The starting design is a 118-residue nanobody (VHH) directed against TrmO, a tRNA (N6-threonylcarbamoyladenosine(37)-N6)-methyltransferase from Methanosarcinaceae. None of the binders here has been made or assayed, so every structure and every effect on binding is a prediction.

Target sequence, possibly one domain of the enzyme: MSENNNDISIVMHPIGFVNNSISGPASAREKKDTESLIVLNSEYAEGLDSITDFEKIQVFFYFHLSEGFSMMQKRRYDGKVAGVFASRSPKRPNGIGVTVVDLLKVDDNILHVKGLDAINGTPVLDIKPYIPQ

Starting nanobody: QVKLEESGGGLVQAGGSLRLSCAASGRTFSIFLMGWFRQTPGKERELVAAIFWSDGSTHYADSVKGRFTISRDNAKSTVYLQMNSLKPEDTAVYYCAAFDDSTMRYYWGPGTQVTVSS

Backbone model:
Amino acid sequence: MSENNNDISIVMHPIGFVNNSISGPASAREKKDTESLIVLNSEYAEGLDSITDFEKIQVFFYFHLSEGFSMMQKRRYDGKVAGVFASRSPKRPNGIGVTVVDLLKVDDNILHVKGLDAINGTPVLDIKPYIPQ
Amino acid sequence: QVKLEESGGGLVQAGGSLRLSCAASGRTFSIFLMGWFRQTPGKERELVAAIFWSDGSTHYADSVKGRFTISRDNAKSTVYLQMNSLKPEDTAVYYCAAFDDSTMRYYWGPGTQVTVSS
């Protein structure tokens, strides 16, 4: 019996990308309320069926411009040294971001959203309806 | 690592046409997306056109729909941008980009100038 727990590799492939006017992280924080497009590869467009039943969705994306990480980081807003998982820092082991956005409309393979804090070109990993607990 | 090299830029009169080429070399087997972005001085870099490598589906900025066509040659790992009915507002540096999903990074060409005279 082989030792597969340590050999597991998870490979993710983007399903699309973000198209907007946000050029960097500081701009993303300031322009969060602007409209963004999420452009899916057309092969996934069928998966958007009925997504307009929801006013809000979760967008999962990759922090493609972030390099490296540390377990303890100085948080920008309060200066406290805290664990990376007690923050939303992009400098994390598996650079996954998640943001709840307003779904404005869907045009074939393109979602129009408001509230996305991802920069232009950001690869999108997944989309889920937002279901509040 | 993906290396990109653009060609085909230049000066053209309004209403004219240009064809840009971008050849990818290096480790190209995990390219997810290739496309073209453009930038004018003082403005943000904007998407022009993109092509998904898996199925060849395309996306265009509204400002270029019906005038520009992106296409690919898989055997050469090359993408083309056919630019017709050019307008002065299309003047920009055009950058080829490729997103490699094995590194989760964009790779950029050095850019090629397109200048459309009125």
């Amino acid at each position: 019996m082989s030792e597969n727990n340590n050999d597991i590799s998870i490979v993710m492939h983007p399903i699309g990308f973000v198209n907007n006017s946000i050029s960097g992280p500081a701009s993303a924080r300031e322009k969060k309320d602007t409209e963004s497009l999420i452009v899916l590869n057309s092969e996934y467009a069928e998966g958007l069926d009925s997504i307009t039943d929801f006013e809000k969705i979760q967008v999962f994306f990759y922090f493609h411009l972030s390099e490296g990480f540390s377990m303890m980081q100085k948080r920008r807003y309060d200066g406290k040294v805290a664990g990376v998982f007690a923050s939303r820092s992009p400098k994390r082991p598996n650079g996954i971001g998640v943001t709840v956005v307003d779904l404005l409309k869907v045009d074939d393979n393109i979602l129009h959203v408001k509230g996305l804090d991802a920069i232009n070109g950001t690869p999108v990993l997944d989309i889920k309806p937002y279901i509040p607990q | 690592q993906v290396k990109l090299e653009e060609s085909g830029g230049g000066l053209v009169q309004a209403g004219g046409s240009l064809r840009l080429s971008c050849a990818a070399s290096g480790r190209t087997f995990s390219i997810f997306l290739m496309g073209w972005f453009r930038q004018t001085p003082g403005k943000e870099r904007e998407l022009v056109a993109a092509i998904f490598w898996s199925d060849g589906s395309t996306h265009y900025a509204d400002s270029v729909k019906g005038r520009f066509t992106i296409s690919r040659d898989n055997a050469k790992s090359t993408v083309y941008l056919q630019m017709n009915s050019l307008k002065p507002e299309d003047t920009a540096v055009y950058y080829c980009a490729a997103f490699d999903d094995s590194t989760m990074r964009y790779y950029w060409g050095p850019g090629t100038q397109v200048t459309v005279s009125s």

Residues are numbered sequentially along each chain, with no antibody numbering scheme. The nanobody sits across a target strand that includes I15, G16 and F17. From CDR1, F32 lies against target P14, I15 and G16, while L33 meets target F17, as do framework L47 and CDR2 A50. Framework E44 hydrogen bonds to target S23.

CDR2 lays F52 and H59 on the neighboring strands around target V39, and its S54, D55 and S57 make hydrogen bonds where target N41 leads into a helix at S42 and E43. CDR3 covers the other side of the site, with F99, D101, M104 and Y106 spread over target H13, P14, Y62, H64, G121 and P123, and R105 forming a salt bridge with target E67.

Each trial makes one mutation in the best design so far, called the reference, and is judged against it. The starting design is the first reference.

## Trial 1: L33Q

L33Q, in CDR1, is predicted to be severely damaging. In the reference, the leucine rests against the ring of target F17. With glutamine, the nanobody cannot be placed reliably on the target, so there are no new contacts to interpret. A likely cause is that a polar amide gives up its water here and finds only a nonpolar surface in return. L33 stays.

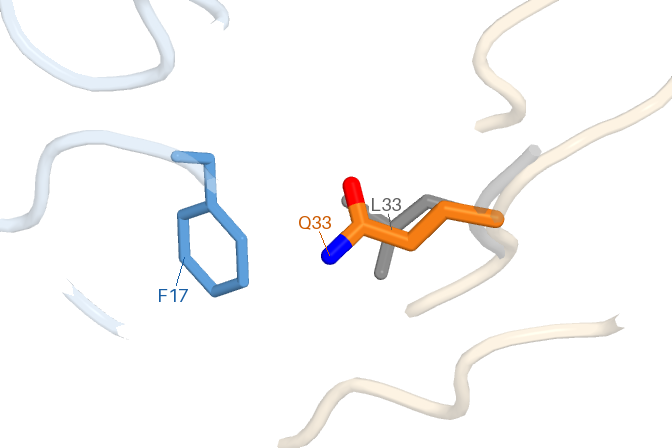
L33Q beside target F17, with the variant overlaid on the reference pose, the old side chain in gray, the new one in orange and target residues in blue. Throughout, dashed lines are the polar contacts of just the one model drawn; only those that persist from model to model count as bonds in the text.

## Trial 2: F52M

The CDR2 mutation F52M is predicted to be highly damaging. The phenylalanine spans target G16, F17, V39, L40 and N41, and methionine keeps all of these except G16. Glycine has no side chain and leaves backbone accessible to a flat ring, which a flexible chain probably covers less well.

Other contacts move too. Nanobody E44 loses its hydrogen bond to target S23 and gains contact with G24, nanobody L47 reaches target N120, and nanobody D55 switches its hydrogen bond from the backbone of target E43 to that of S42. This suggests that the ring helps set how the whole binder sits, and F52 is retained.

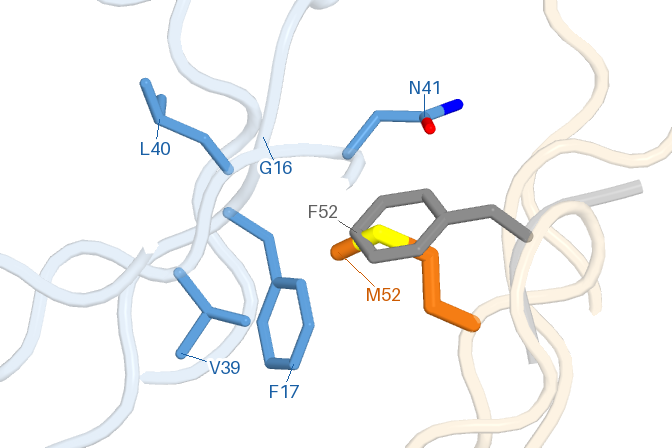
F52M with target G16, F17, V39, L40 and N41.

## Trial 3: Y106F

In CDR3, Y106F is predicted to be severely damaging. The tyrosine lies against target H64 and G121 and hydrogen bonds to the G121 backbone. Phenylalanine removes only the hydroxyl, yet the modelled complex no longer has a dependable arrangement. The inference is that this hydrogen bond holds the ring, and perhaps the loop, in position. The reference keeps its tyrosine.

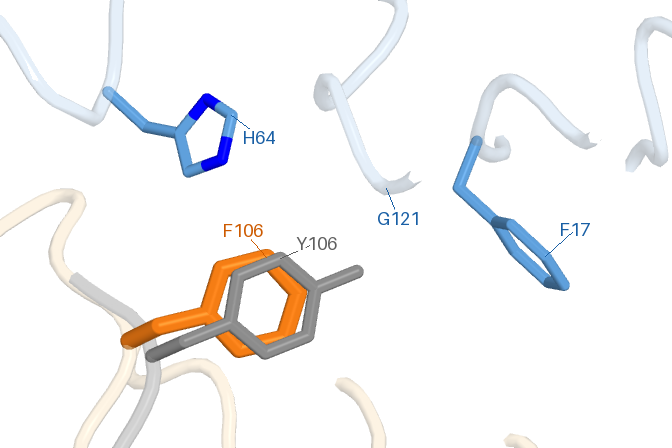
Y106F with target F17, H64 and G121.

## Trial 4: S57Q

S57Q, in CDR2, is predicted to be damaging. Serine hydrogen bonds to target N41 and the backbone of S42, whereas glutamine merely rests against S42. Nearby, nanobody D55 loses its hydrogen bond to the target E43 backbone and is no longer close to that residue's charge. Glutamine can form hydrogen bonds, but it seems too long for partners this near the loop. S57 remains.

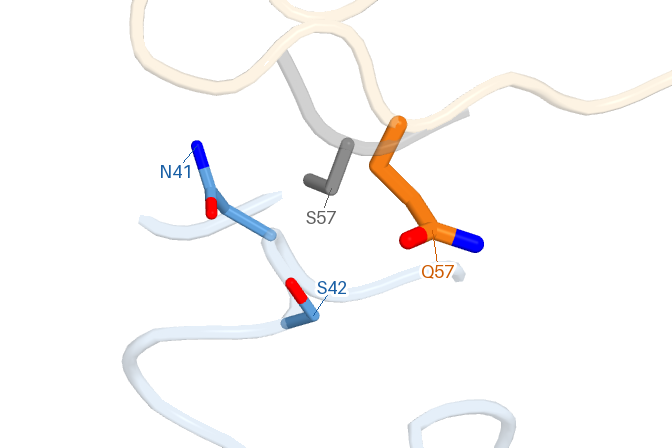
S57Q with target N41 and S42.

## Trial 5: D55T

The prediction for D55T, in the same loop, is that it is advantageous. Aspartate hydrogen bonds to the backbone of target E43, but in doing so brings its negative charge close to that glutamate's own. Threonine hydrogen bonds to target N41 instead and fits against both N41 and E43. The gain plausibly comes from removing the repulsion while keeping a short polar group and adding a methyl for close contact. The D55T design becomes the reference.

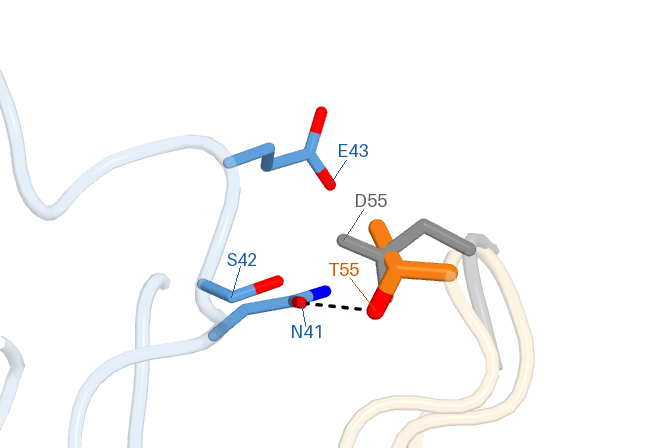
D55T with target N41, S42 and E43.

## Trial 6: H59F

H59F, also in CDR2, is predicted to be advantageous. In the current reference, the histidine contacts only target V39. Phenylalanine keeps that contact and extends to target F17, N19, L37 and I110. This patch of strands is mostly hydrophobic, so a larger, nonpolar ring probably buries it more completely than the polar imidazole does. The mutation is carried forward, making the reference D55T/H59F.

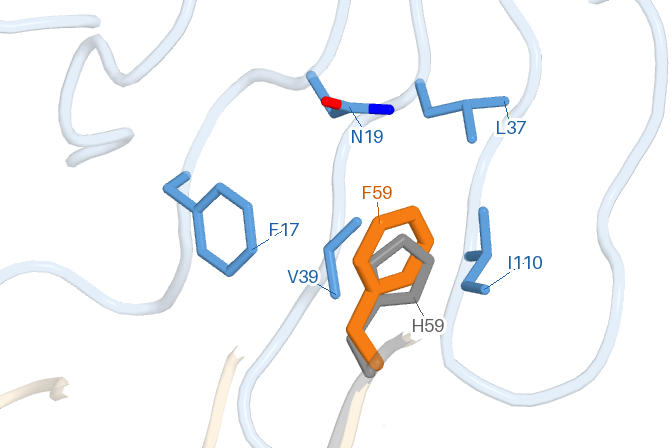
H59F with target F17, N19, L37, V39 and I110.

## Trial 7: F99E

Introducing F99E in CDR3 is predicted to be very damaging. In this reference the phenylalanine touches target H64 and P123, while the glutamate variant yields no trustworthy binding geometry. The lost ring and the added charge could each contribute, and this trial cannot separate them, though a carboxylate is generally costly to bury without a partner. The mutation is dropped.

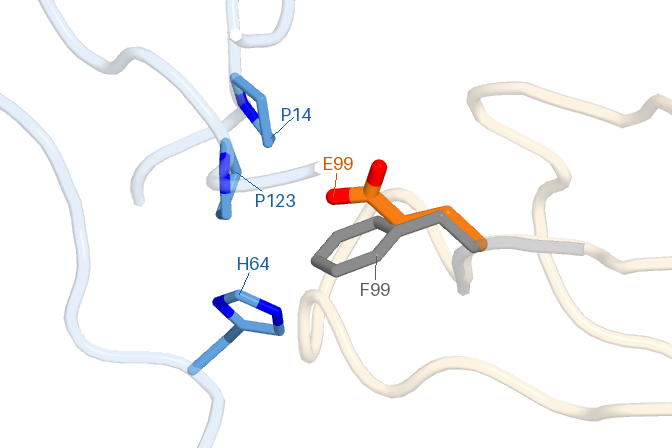
F99E overlaid on the reference pose, with target P14, H64 and P123.

## Trial 8: Y106T

Y106T is predicted to be strongly damaging. Where tyrosine lies against target H64 and G121 and bonds to the G121 backbone, threonine only grazes H64. Elsewhere, nanobody M104 gains contact with target M12, but nanobody F32 loses target G16 and nanobody S57 loses a hydrogen bond to target S42.

Phenylalanine offers the ring without the hydroxyl, and threonine a hydroxyl without the reach. Together they suggest that the site needs both, so Y106 stays.

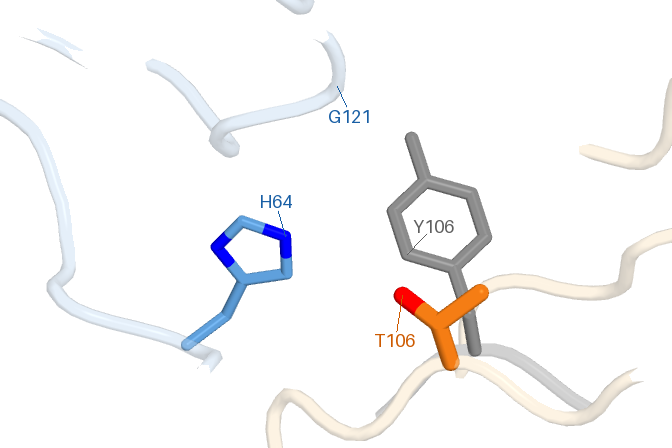
Y106T with target H64 and G121.

## Trial 9: F52Y

Back in CDR2, F52Y is predicted to be severely damaging. The reference ring is bordered by target G16, F17, V39, L40 and N41, and with a hydroxyl added the binder's placement becomes too uncertain to read contacts from. There may be no room or no hydrogen-bond partner at the tip of the ring. The reference is unchanged.

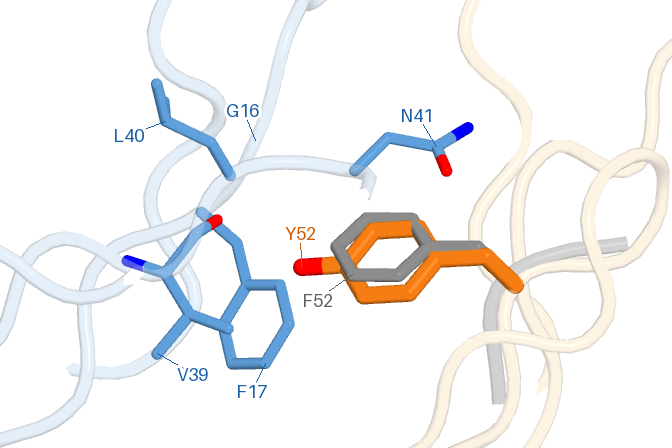
F52Y overlaid on the reference pose, with target G16, F17, V39, L40 and N41.

## Trial 10: F52W

The mutation F52W is predicted to be highly damaging. Tryptophan keeps the phenylalanine's contacts with target G16, F17, L40 and N41, but trades V39 for I15. At the same time, nanobody F32 loses target G16, and nanobody S54 loses its hydrogen bonds to target N41 and E43. The larger ring appears to fit only by displacing its neighbors. Taken with methionine and tyrosine, this points to a site closely matched to phenylalanine, which is kept.

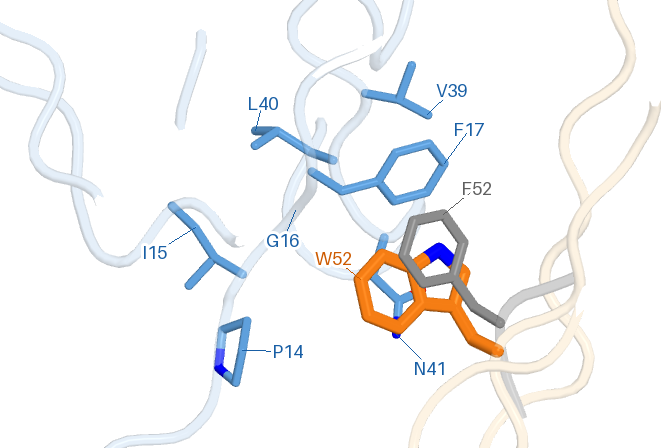
F52W with target P14, I15, G16, F17, V39, L40 and N41.

## Trial 11: F59N

F59N is predicted to be very damaging. Asparagine still touches target F17 and V39 but gives up the phenylalanine's contacts with N19, L37 and I110, and nanobody S57 loses its hydrogen bond to target S42. As with the original histidine, a smaller, polar side chain seems to leave much of the hydrophobic patch uncovered. F59 is retained.

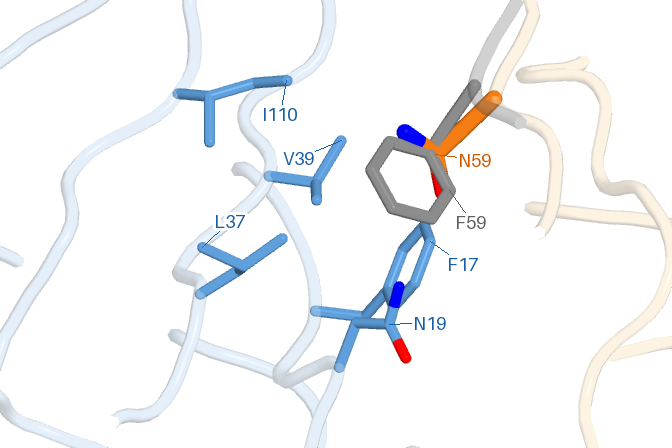
F59N with target F17, N19, L37, V39 and I110.

## Trial 12: S54E

At the tip of CDR2, S54E is predicted to be damaging. Serine hydrogen bonds to target N41 and E43, while glutamate makes no consistent contact with the target. Its length and its like charge with E43 probably both turn it away, which agrees with the predicted benefit of removing the acid at nanobody position 55. S54 stays.

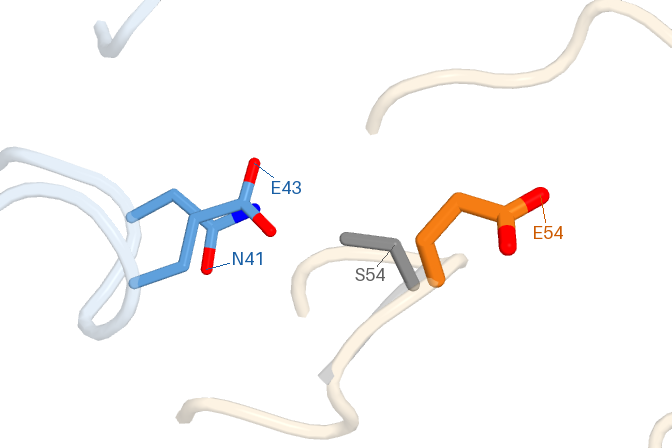
S54E with target N41 and E43.

## Trial 13: F99V

F99V, in CDR3, is predicted to be advantageous. Valine gives up the phenylalanine's contacts with target H64 and P123 and forms no lasting ones of its own, so direct contact does not explain the gain. The changes are in its neighbors. Nanobody M104 now reaches target M12 and P123, and nanobody D101 adds a hydrogen bond from its backbone to target H13 while losing contact with P14.

A compact, nonpolar residue may let the loop settle closer to the target. Since the ring is evidently dispensable, the result with F99E more likely reflects the charge. The reference becomes D55T/H59F/F99V.

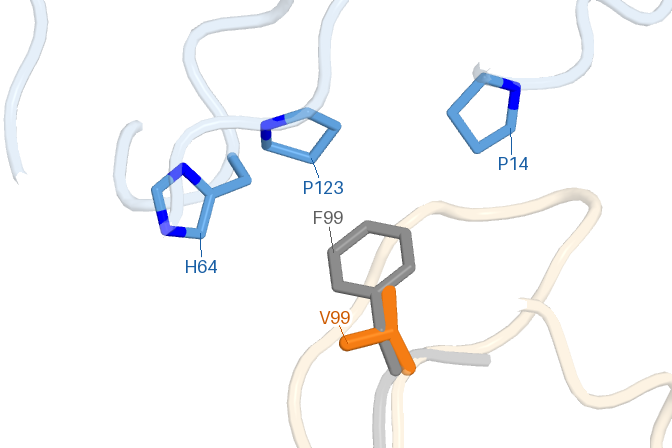
F99V with target P14, H64 and P123.

## Trial 14: F59L

For F59L, the predicted effect is severely damaging. Phenylalanine covers target F17, N19, L37, V39 and I110, but with leucine no credible docked arrangement emerges. Leucine is also hydrophobic, so that property alone seems insufficient. Alongside histidine and asparagine, the result suggests a need for a broad, flat, nonpolar ring. The reference keeps F59.

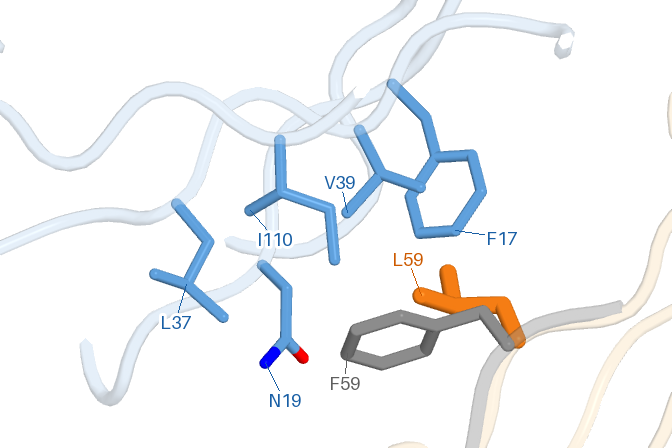
F59L overlaid on the reference pose, with target F17, N19, L37, V39 and I110.

## Trial 15: M104Y

The CDR3 mutation M104Y is predicted to be strongly damaging. Methionine fits among target M12, P14, Y62, P123 and L125, and tyrosine loses M12 and L125 from this set. Nanobody D101 also loses its backbone hydrogen bond to target H13, nanobody S54 its bond to target E43, and nanobody F32 its contact with target I15.

New contacts from nanobody L47 to target N19 and from nanobody S57 to the target S42 backbone do not compensate. A rigid ring probably cannot follow this hydrophobic recess as methionine does. M104 stays.

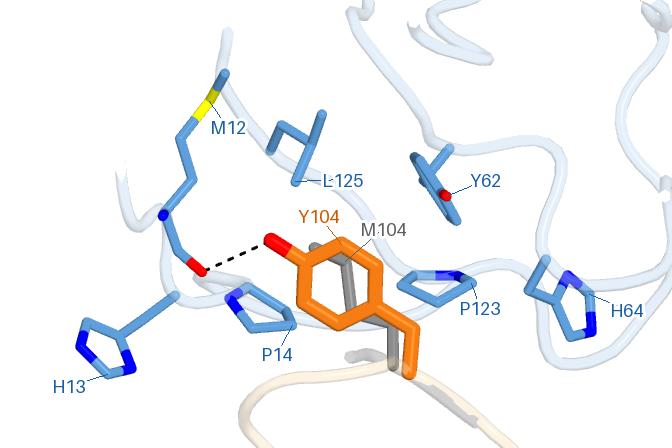
M104Y with target M12, H13, P14, Y62, H64, P123 and L125.

## The final design

The best design overall is D55T/H59F/F99V. It is predicted to bind far better than the starting nanobody, and its interface is modelled with confidence.

Final nanobody: QVKLEESGGGLVQAGGSLRLSCAASGRTFSIFLMGWFRQTPGKERELVAAIFWSTGSTFYADSVKGRFTISRDNAKSTVYLQMNSLKPEDTAVYYCAAVDDSTMRYYWGPGTQVTVSS

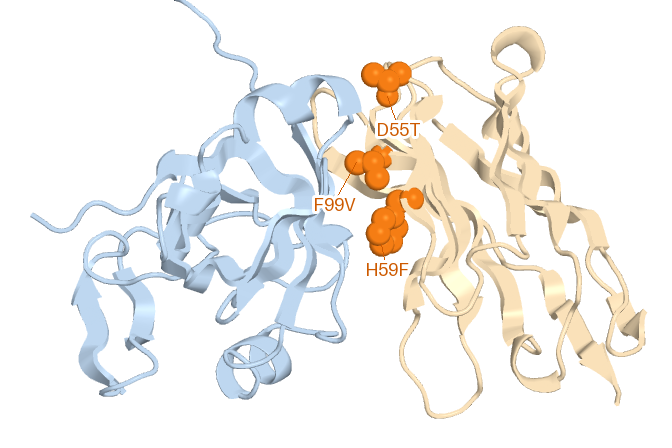
The whole final complex, with the target in pale blue, the nanobody in pale orange and the side chains changed by D55T/H59F/F99V as orange spheres.

## What the target wants

On the strands around target F17 and V39, the predictions favor nonpolar side chains of closely matched shape: leucine at nanobody position 33 and phenylalanine at 52 and 59. Polar residues fare poorly at 33 and 59, and even plausible substitutes, such as tyrosine or tryptophan at 52 and leucine at 59, are predicted to be very damaging.

Around target N41, S42 and E43, they favor short, neutral hydroxyl side chains, as in nanobody S54, T55 and S57. Long side chains at 54 or 57 lose the hydrogen bonds, and negative charge near target E43 is best avoided.

In CDR3, they favor a tyrosine at 106 to reach the target G121 backbone, and a flexible methionine at 104 to fill the recess lined by target M12, P14, Y62, P123 and L125. Nanobody position 99 does best as a small, nonpolar valine that appears to leave the contacts to its neighbors. A charge at 99, a bulky ring at 104, and loss of either the hydroxyl or the ring at 106 are all predicted to weaken binding sharply.